# Side-chain changes in a minibinder against a Microcystis monooxygenase

The target, antibiotic biosynthesis monooxygenase from Microcystis: MIYVMAAIKANDGQREELIEAFREILPFVRAKTGCLEYGLSIHLESGLEGQAAYDENVVTIVEKWVDLDALKAHINDPQYQDWFEQVWPLMADASMQILTAID

The starting minibinder, 75 residues long: SPEDRRRANRLIERLHRLFAPVPPEQYAKDFRAFVNFFAVAMTDLELEVLRRLAAGVARSPEAFRATLDRLYAER

The two are predicted to dock like this:
């Protein structure tokens, strides 16, 4: 079981355009072999102590894949790569955490 | 292997295209983001391409561009 947290910071004023671009690819990614979850989220100001700094421009993709091979196949998909090339100019920064269950 | 070479050549083509409109002062940031997003899925030969570009950008934006252009010409 693989979890992914992909934090993508939009350029100022382009968060909604970035969100719409991700909405367009969601059905395609969700239909891929081994994709269990693929969803959009934004930061929530919860009021809880210890929460990391709020950034209104960050869109986080929360993903769940059956294994690393399924994740790699998705990343290597030419249609996903073509989509990424069109969307990349909207991104000011991006990072990805890849996690495996250990319990 | 011939398949690994083809993948490395496609990676070089992709990077050459992606960085064409990127201003030189943003090469380090955009290259880091690309690596963070895609390196997990790469073969050893593709990772060697990334290592050469990483060494270039660590020296200067000009070294990054020169390395990328040389890789593109030699593919």
């Amino acid at each position: 079981m693989i979890y992914v947290m992909a934090a993508i910071k939009a350029n100022d004023g382009q968060r909604e355009e970035l969100i719409e671009a991700f909405r367009e690819i969601l059905p395609f990614v969700r239909a891929k072999t081994g994709c269990l979850e693929y969803g959009l989220s934004i930061h929530l100001e919860s009021g809880l102590e210890g929460q990391a700094a709020y950034d209104e421009n960050v869109v986080t993709i929360v993903e769940k894949w059956v294994d690393l091979d399924a994740l790699k196949a998705h990343i290597n998909d030419p249609q996903y790569q073509d989509w990424f090339e069109q969307v990349w100019p909207l991104m000011a920064d991006a990072s990805m955490q890849i996690l495996t269950a250990i319990d | 292997s011939p398949e690994d070479r083809r993948r490395a050549n496609r990676l070089i083509e992709r990077l050459h295209r992606l960085f064409a409109p990127v201003p030189p002062e943003q090469y380090a940031k955009d290259f880091r983001a690309f690596v963070n997003f895609f390196a997990v899925a790469m073969t050893d030969l593709e990772l060697e391409v990334l290592r050469r570009l990483a060494a270039g950008v660590a020296r200067s934006p000009e070294a990054f561009r020169a390395t990328l252009d040389r890789l593109y010409a030699e593919r």

The site combined a helical stretch of the target, bearing Ile75, Phe84, Glu85 and Trp88, with strands bearing Ile8 and the segment from Ala92 to Ile98. In the starting design, the binder's first helix offered Arg14 and Arg17 to target Glu85, and Leu18 and Phe19 to target Trp88. Its second helix set Phe37 and Phe38 against the hydrophobic surface around target Phe84.

All structures and binding effects described here were computed, and would need confirming by experiment. Each step made one mutation in the parent sequence, meaning the best design up to that point.

## Step 1: K29S

Upon K29S, the complex was predicted to form about as readily. Binder Lys29, in helix 2, had hydrogen-bonded to the backbone of target Ala92, whereas serine made no lasting contact. That bond appeared dispensable, and the parent sequence stayed unchanged.

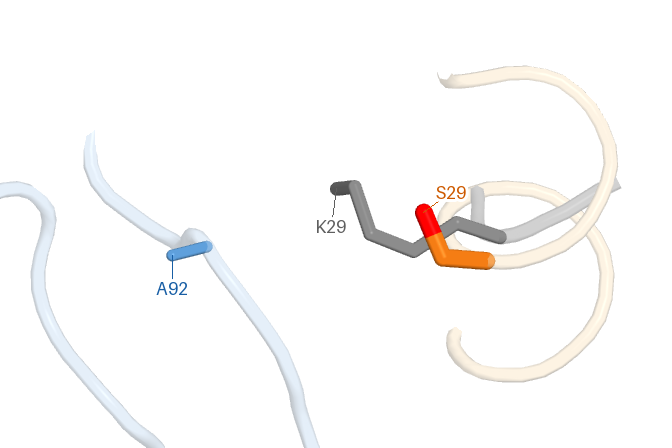
K29S near target Ala92, with the old side chain in gray, the new one in orange and the target in blue. The close-ups each come from a single predicted structure, whose polar contacts are dashed; the description keeps to bonds found in a majority of the models.

## Step 2: L45E

Variant L45E showed essentially no change in computed affinity. Neither leucine nor glutamate at this helix 3 position engaged the target, which probably explained the tolerance of a new charge. Leucine was retained.

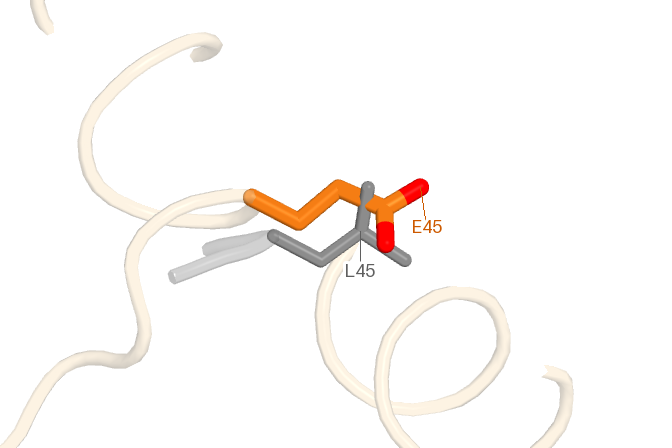
L45E, with no target residue near enough to be drawn.

## Step 3: L18N

L18N was predicted to be detrimental to binding. Binder Leu18 had rested against target Glu85 and Trp88, and with asparagine the binder could not be placed reliably. A small polar amide was presumably a poor substitute for hydrocarbon beside the indole ring.

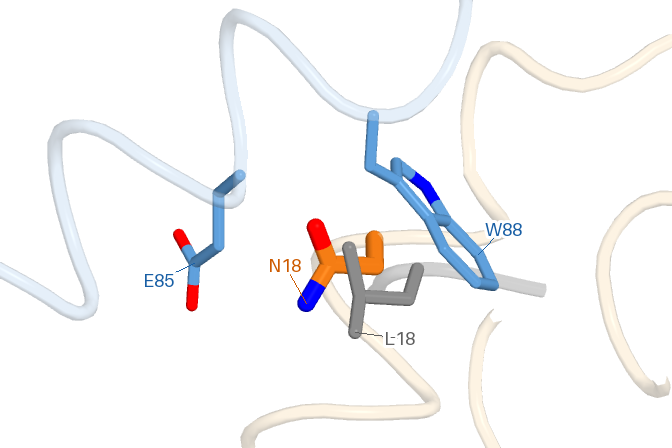
L18N with target Glu85 and Trp88.

## Step 4: F38H

The modelled effect of F38H on affinity was detrimental. Binder Phe38 had lain against target Ile75 and Phe84, while the histidine variant gave no dependable bound structure. Histidine is aromatic but smaller and more polar, suggesting that this patch needed hydrophobic bulk.

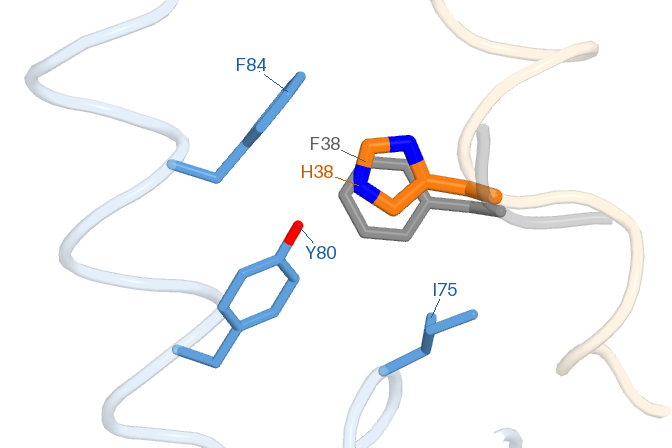
F38H with target Ile75, Tyr80 and Phe84.

## Step 5: F19R

With F19R, the complex was expected to form less readily. Binder Phe19 had contacted target Trp88, and arginine left the binding arrangement uncertain. Exchanging an aromatic ring for a charged chain probably removed useful nonpolar packing.

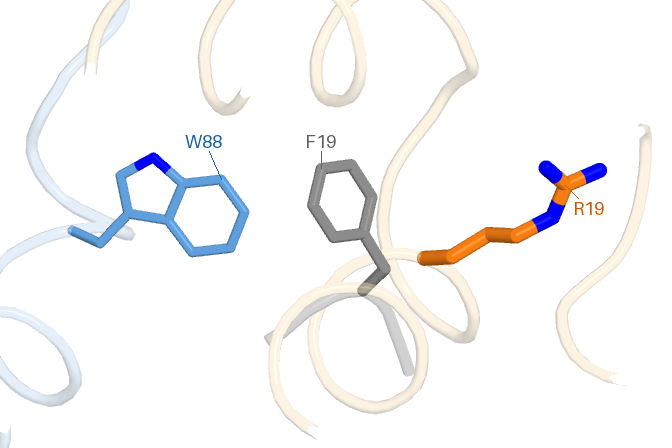
F19R, laid onto the parent's pose, with target Trp88.

## Step 6: L18M

Variant L18M showed a large gain in predicted affinity and became the parent sequence. Methionine kept leucine's contacts with target Glu85 and Trp88 and also reached Phe84. Its longer, unbranched chain seemed to fit better between these aromatic residues. Elsewhere, binder Arg14 gained a salt bridge to target Asp82, while binder Arg17 and Phe37 settled against target Glu85 and Met96, respectively.

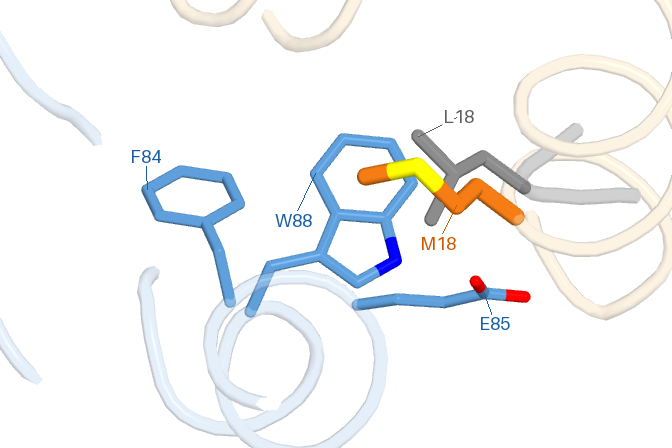
L18M with target Phe84, Glu85 and Trp88.

## Step 7: V22A

Relative to the parent sequence, V22A was predicted to hinder binding. Binder Val22, in the loop after helix 1, had only grazed target Trp88, and alanine made no persistent contact. So small a difference in contacts did not readily explain the loss.

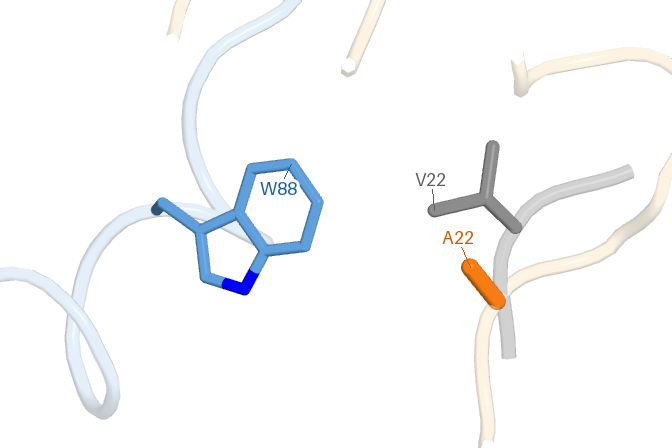
V22A with target Trp88.

## Step 8: D30K

The computed effect of D30K on affinity was strongly beneficial, and the mutation was carried forward. Binder Asp30, in helix 2, had simply leaned on target Trp88. Lysine did so too, but also hydrogen-bonded to the backbone of target Trp88 and Met91. Its long chain ends in an amine that can donate to carbonyl oxygens, as aspartate cannot, a likely source of the gain.

Nearby, binder Ala33 met target Asp93, and binder Asn36 bonded to the backbone of target Ala94. Binder Lys29 lost its bond to target Ala92, and binder Phe37 its contact with target Met96.

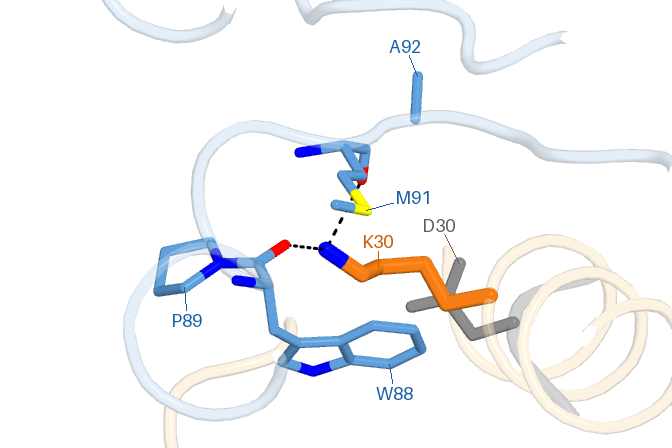
D30K with target Trp88, Pro89, Met91 and Ala92.

## Step 9: A33V

Upon A33V, the complex was predicted to form about as readily as before. Binder Ala33, in helix 2, had touched target Asp93 and Ala94, and valine added Trp88 and Met91. Other contacts came and went, with binder Met18 losing its backbone hydrogen bond to target Trp88. Gains and losses apparently balanced, and alanine stayed.

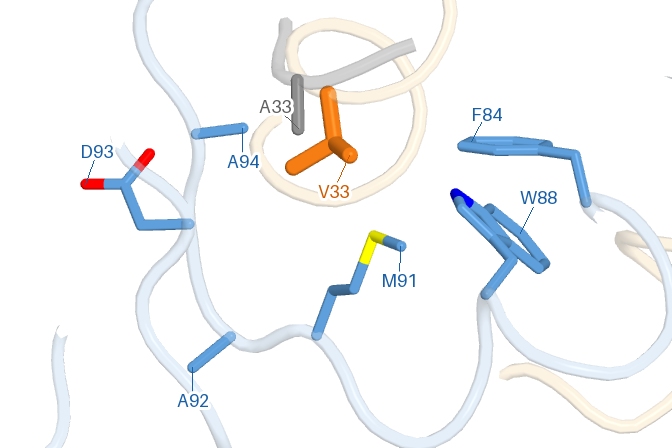
A33V with target Trp88, Met91, Asp93, Ala94 and their neighbors.

## Step 10: F37M

Variant F37M showed a gain in modelled affinity and became the parent sequence. Binder Phe37 had contacted target Ala6, Ile8, Phe84 and Ala94. Methionine gave up Ala6, kept the rest and added target Ser95 and Met96, while binder Asn36 also came against Ser95. A flexible chain may have followed the strand surface more closely than a rigid ring.

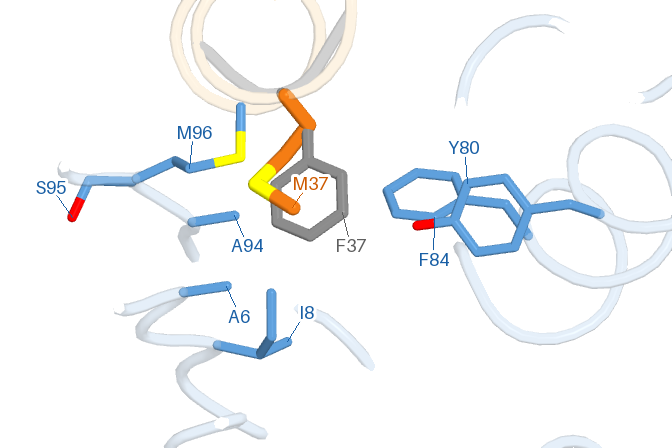
F37M with target Ala6, Ile8, Tyr80, Phe84 and Ala94 to Met96.

## Step 11: M18Y

M18Y was expected to be detrimental to binding. Tyrosine preserved methionine's contacts and added hydrogen bonds to the backbone of target Gln81 and Glu85. However, binder Arg14 lost its bond to the Gln81 backbone and its salt bridges to target Asp82 and Glu85. The ring seemed to gain its bonds at a neighbor's expense.

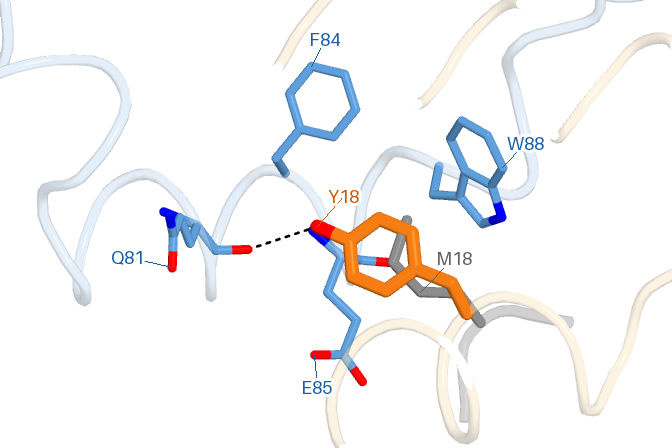
M18Y with target Gln81, Phe84, Glu85 and Trp88.

## Step 12: A33F

The predicted effect of A33F on affinity was unfavorable. Phenylalanine reached beyond alanine's contacts to target Phe84, Trp88 and Met91. Yet binder Lys30 lost its bond to the backbone of target Trp88, and binder Asn36 let go of target Ala94 and Ser95. The ring probably crowded a space that had tolerated valine.

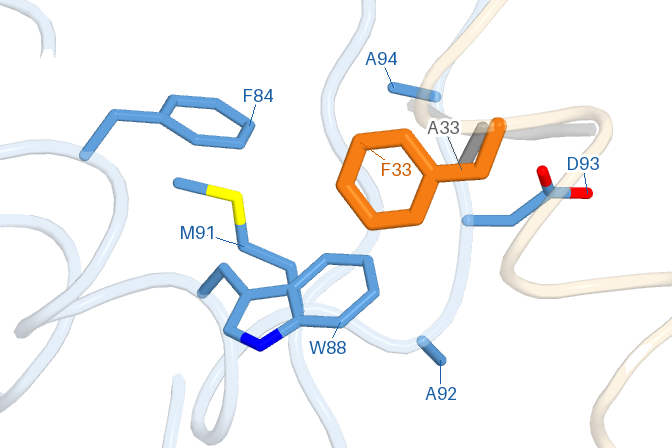
A33F with target Phe84, Trp88 and Met91 to Ala94.

## Step 13: K30T

After K30T, the complex was predicted to form less readily. Threonine still touched target Trp88, but lysine's hydrogen bonds to the target backbone disappeared, as did the contact of binder Phe34 with Trp88. Threonine's hydroxyl can donate a bond, but it probably lacked the reach.

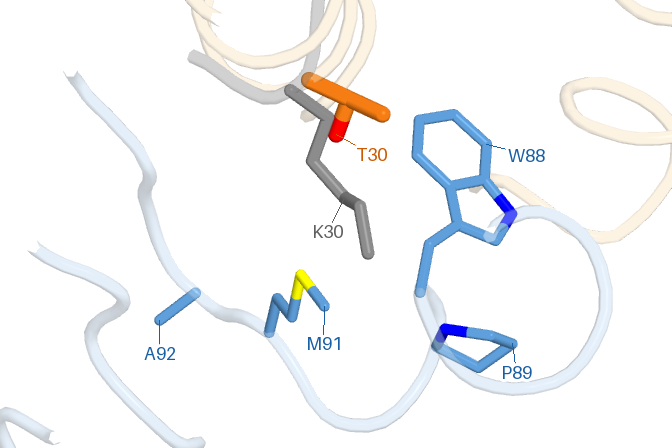
K30T with target Trp88, Pro89, Met91 and Ala92.

## Step 14: N36S

Variant N36S showed little change in computed affinity and was not adopted. At this helix 2 position, serine kept asparagine's hydrogen bond to the backbone of target Ala94 but no longer touched Ser95. Binder Met37 traded target Ser95 and Met96 for Ala6. Either small polar side chain seemed adequate at the strand.

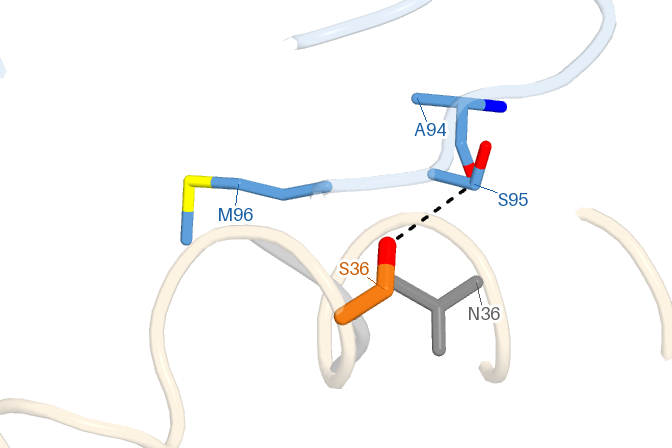
N36S with target Ala94, Ser95 and Met96.

## Step 15: M18R

Compared with the parent sequence, M18R was predicted to impair binding. Arginine bonded to target Gln81 and formed a salt bridge with Glu85, but lost methionine's contact with Phe84. Binder Arg14 also lost its salt bridges to target Asp82 and Glu85. Like tyrosine, the new residue appeared to compete with Arg14 for partners.

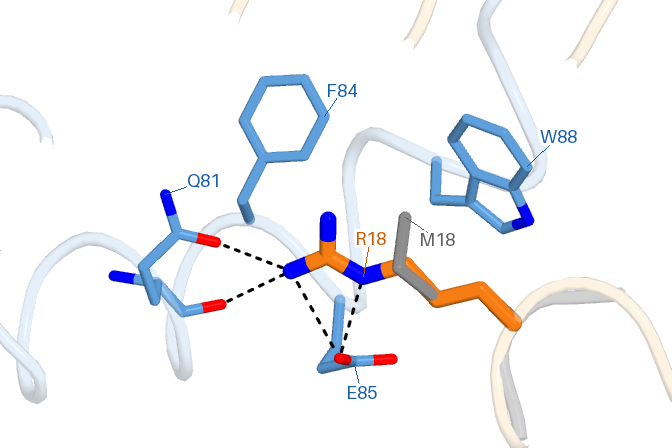
M18R with target Gln81, Phe84, Glu85 and Trp88.

## Step 16: K30W

The expected effect of K30W on affinity was severely detrimental. Tryptophan lay against target Trp88 and Pro89 without making lysine's bonds to the backbone. Binder Met18 also lost its backbone bond to target Trp88, and binder Lys29 its contact with target Asp93. Aromatic surface apparently could not replace a slender, well-placed donor.

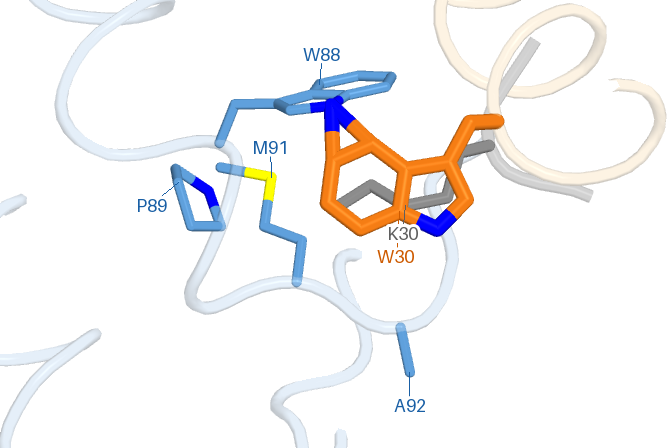
K30W with target Trp88, Pro89, Met91 and Ala92.

## Step 17: R7Q

Upon R7Q, the modelled complex formed about as readily. Binder Arg7, early in helix 1, had hydrogen-bonded to target Asn76, while glutamine found no regular partner. The bond seemed to contribute little, and the parent sequence was retained.

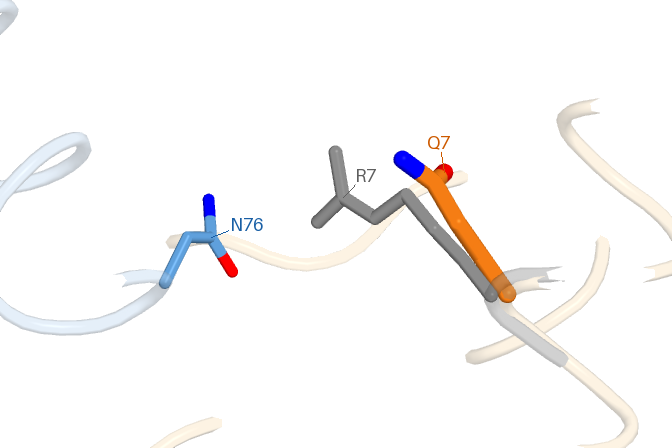
R7Q with target Asn76.

## Step 18: A33Y

Variant A33Y showed a loss in predicted affinity. Tyrosine covered more of the target than alanine and hydrogen-bonded to the backbone of target Trp88 and Met91. Meanwhile, binder Lys30 lost its own bond to Trp88, binder Phe34 its contact there, and binder Arg32 its salt bridge to target Asp93. As with phenylalanine, a large ring seemed to disrupt its neighbors.

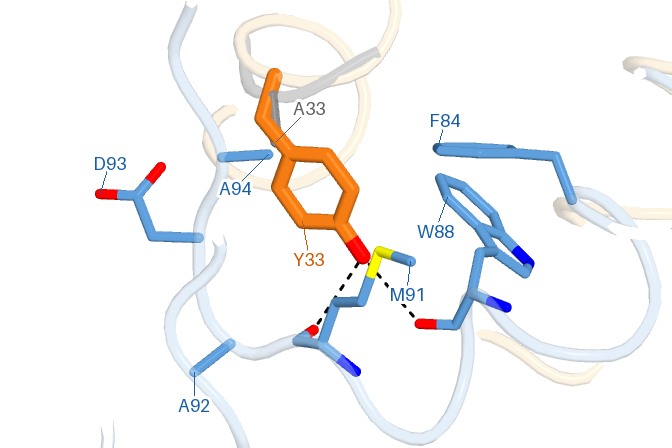
A33Y with target Phe84, Trp88 and Met91 to Ala94.

## L18M/D30K/F37M and what the target favored

The best design was L18M/D30K/F37M, predicted to bind far better than the start: SPEDRRRANRLIERLHRMFAPVPPEQYAKKFRAFVNMFAVAMTDLELEVLRRLAAGVARSPEAFRATLDRLYAER

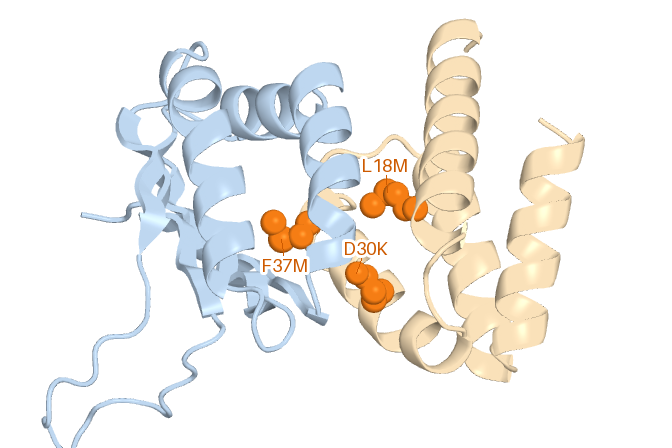
The final complex, with the target in pale blue, the binder in pale orange and the L18M/D30K/F37M side chains as orange spheres.

The predictions favored a hydrophobic center on target Phe84 and Trp88, extending to Ile75 and the strands. On the binder, this meant flexible methionines at positions 18 and 37, phenylalanines at 19 and 38, and valine over alanine at 22. Around that center, they favored binder Lys30 reaching the target backbone, and binder Arg14 left free to pair with target Asp82 and Glu85. Position 33 suited a small residue, alanine or valine, while positions 7, 29, 36 and 45 tolerated the substitutions tried.

The predictions argued against asparagine, tyrosine or arginine at binder position 18, arginine at 19, histidine at 38, aromatic rings at 33, and short or bulky replacements for Lys30. Extra contacts tended not to help when they cost a neighboring residue its own hydrogen bonds or salt bridges near the center of the site.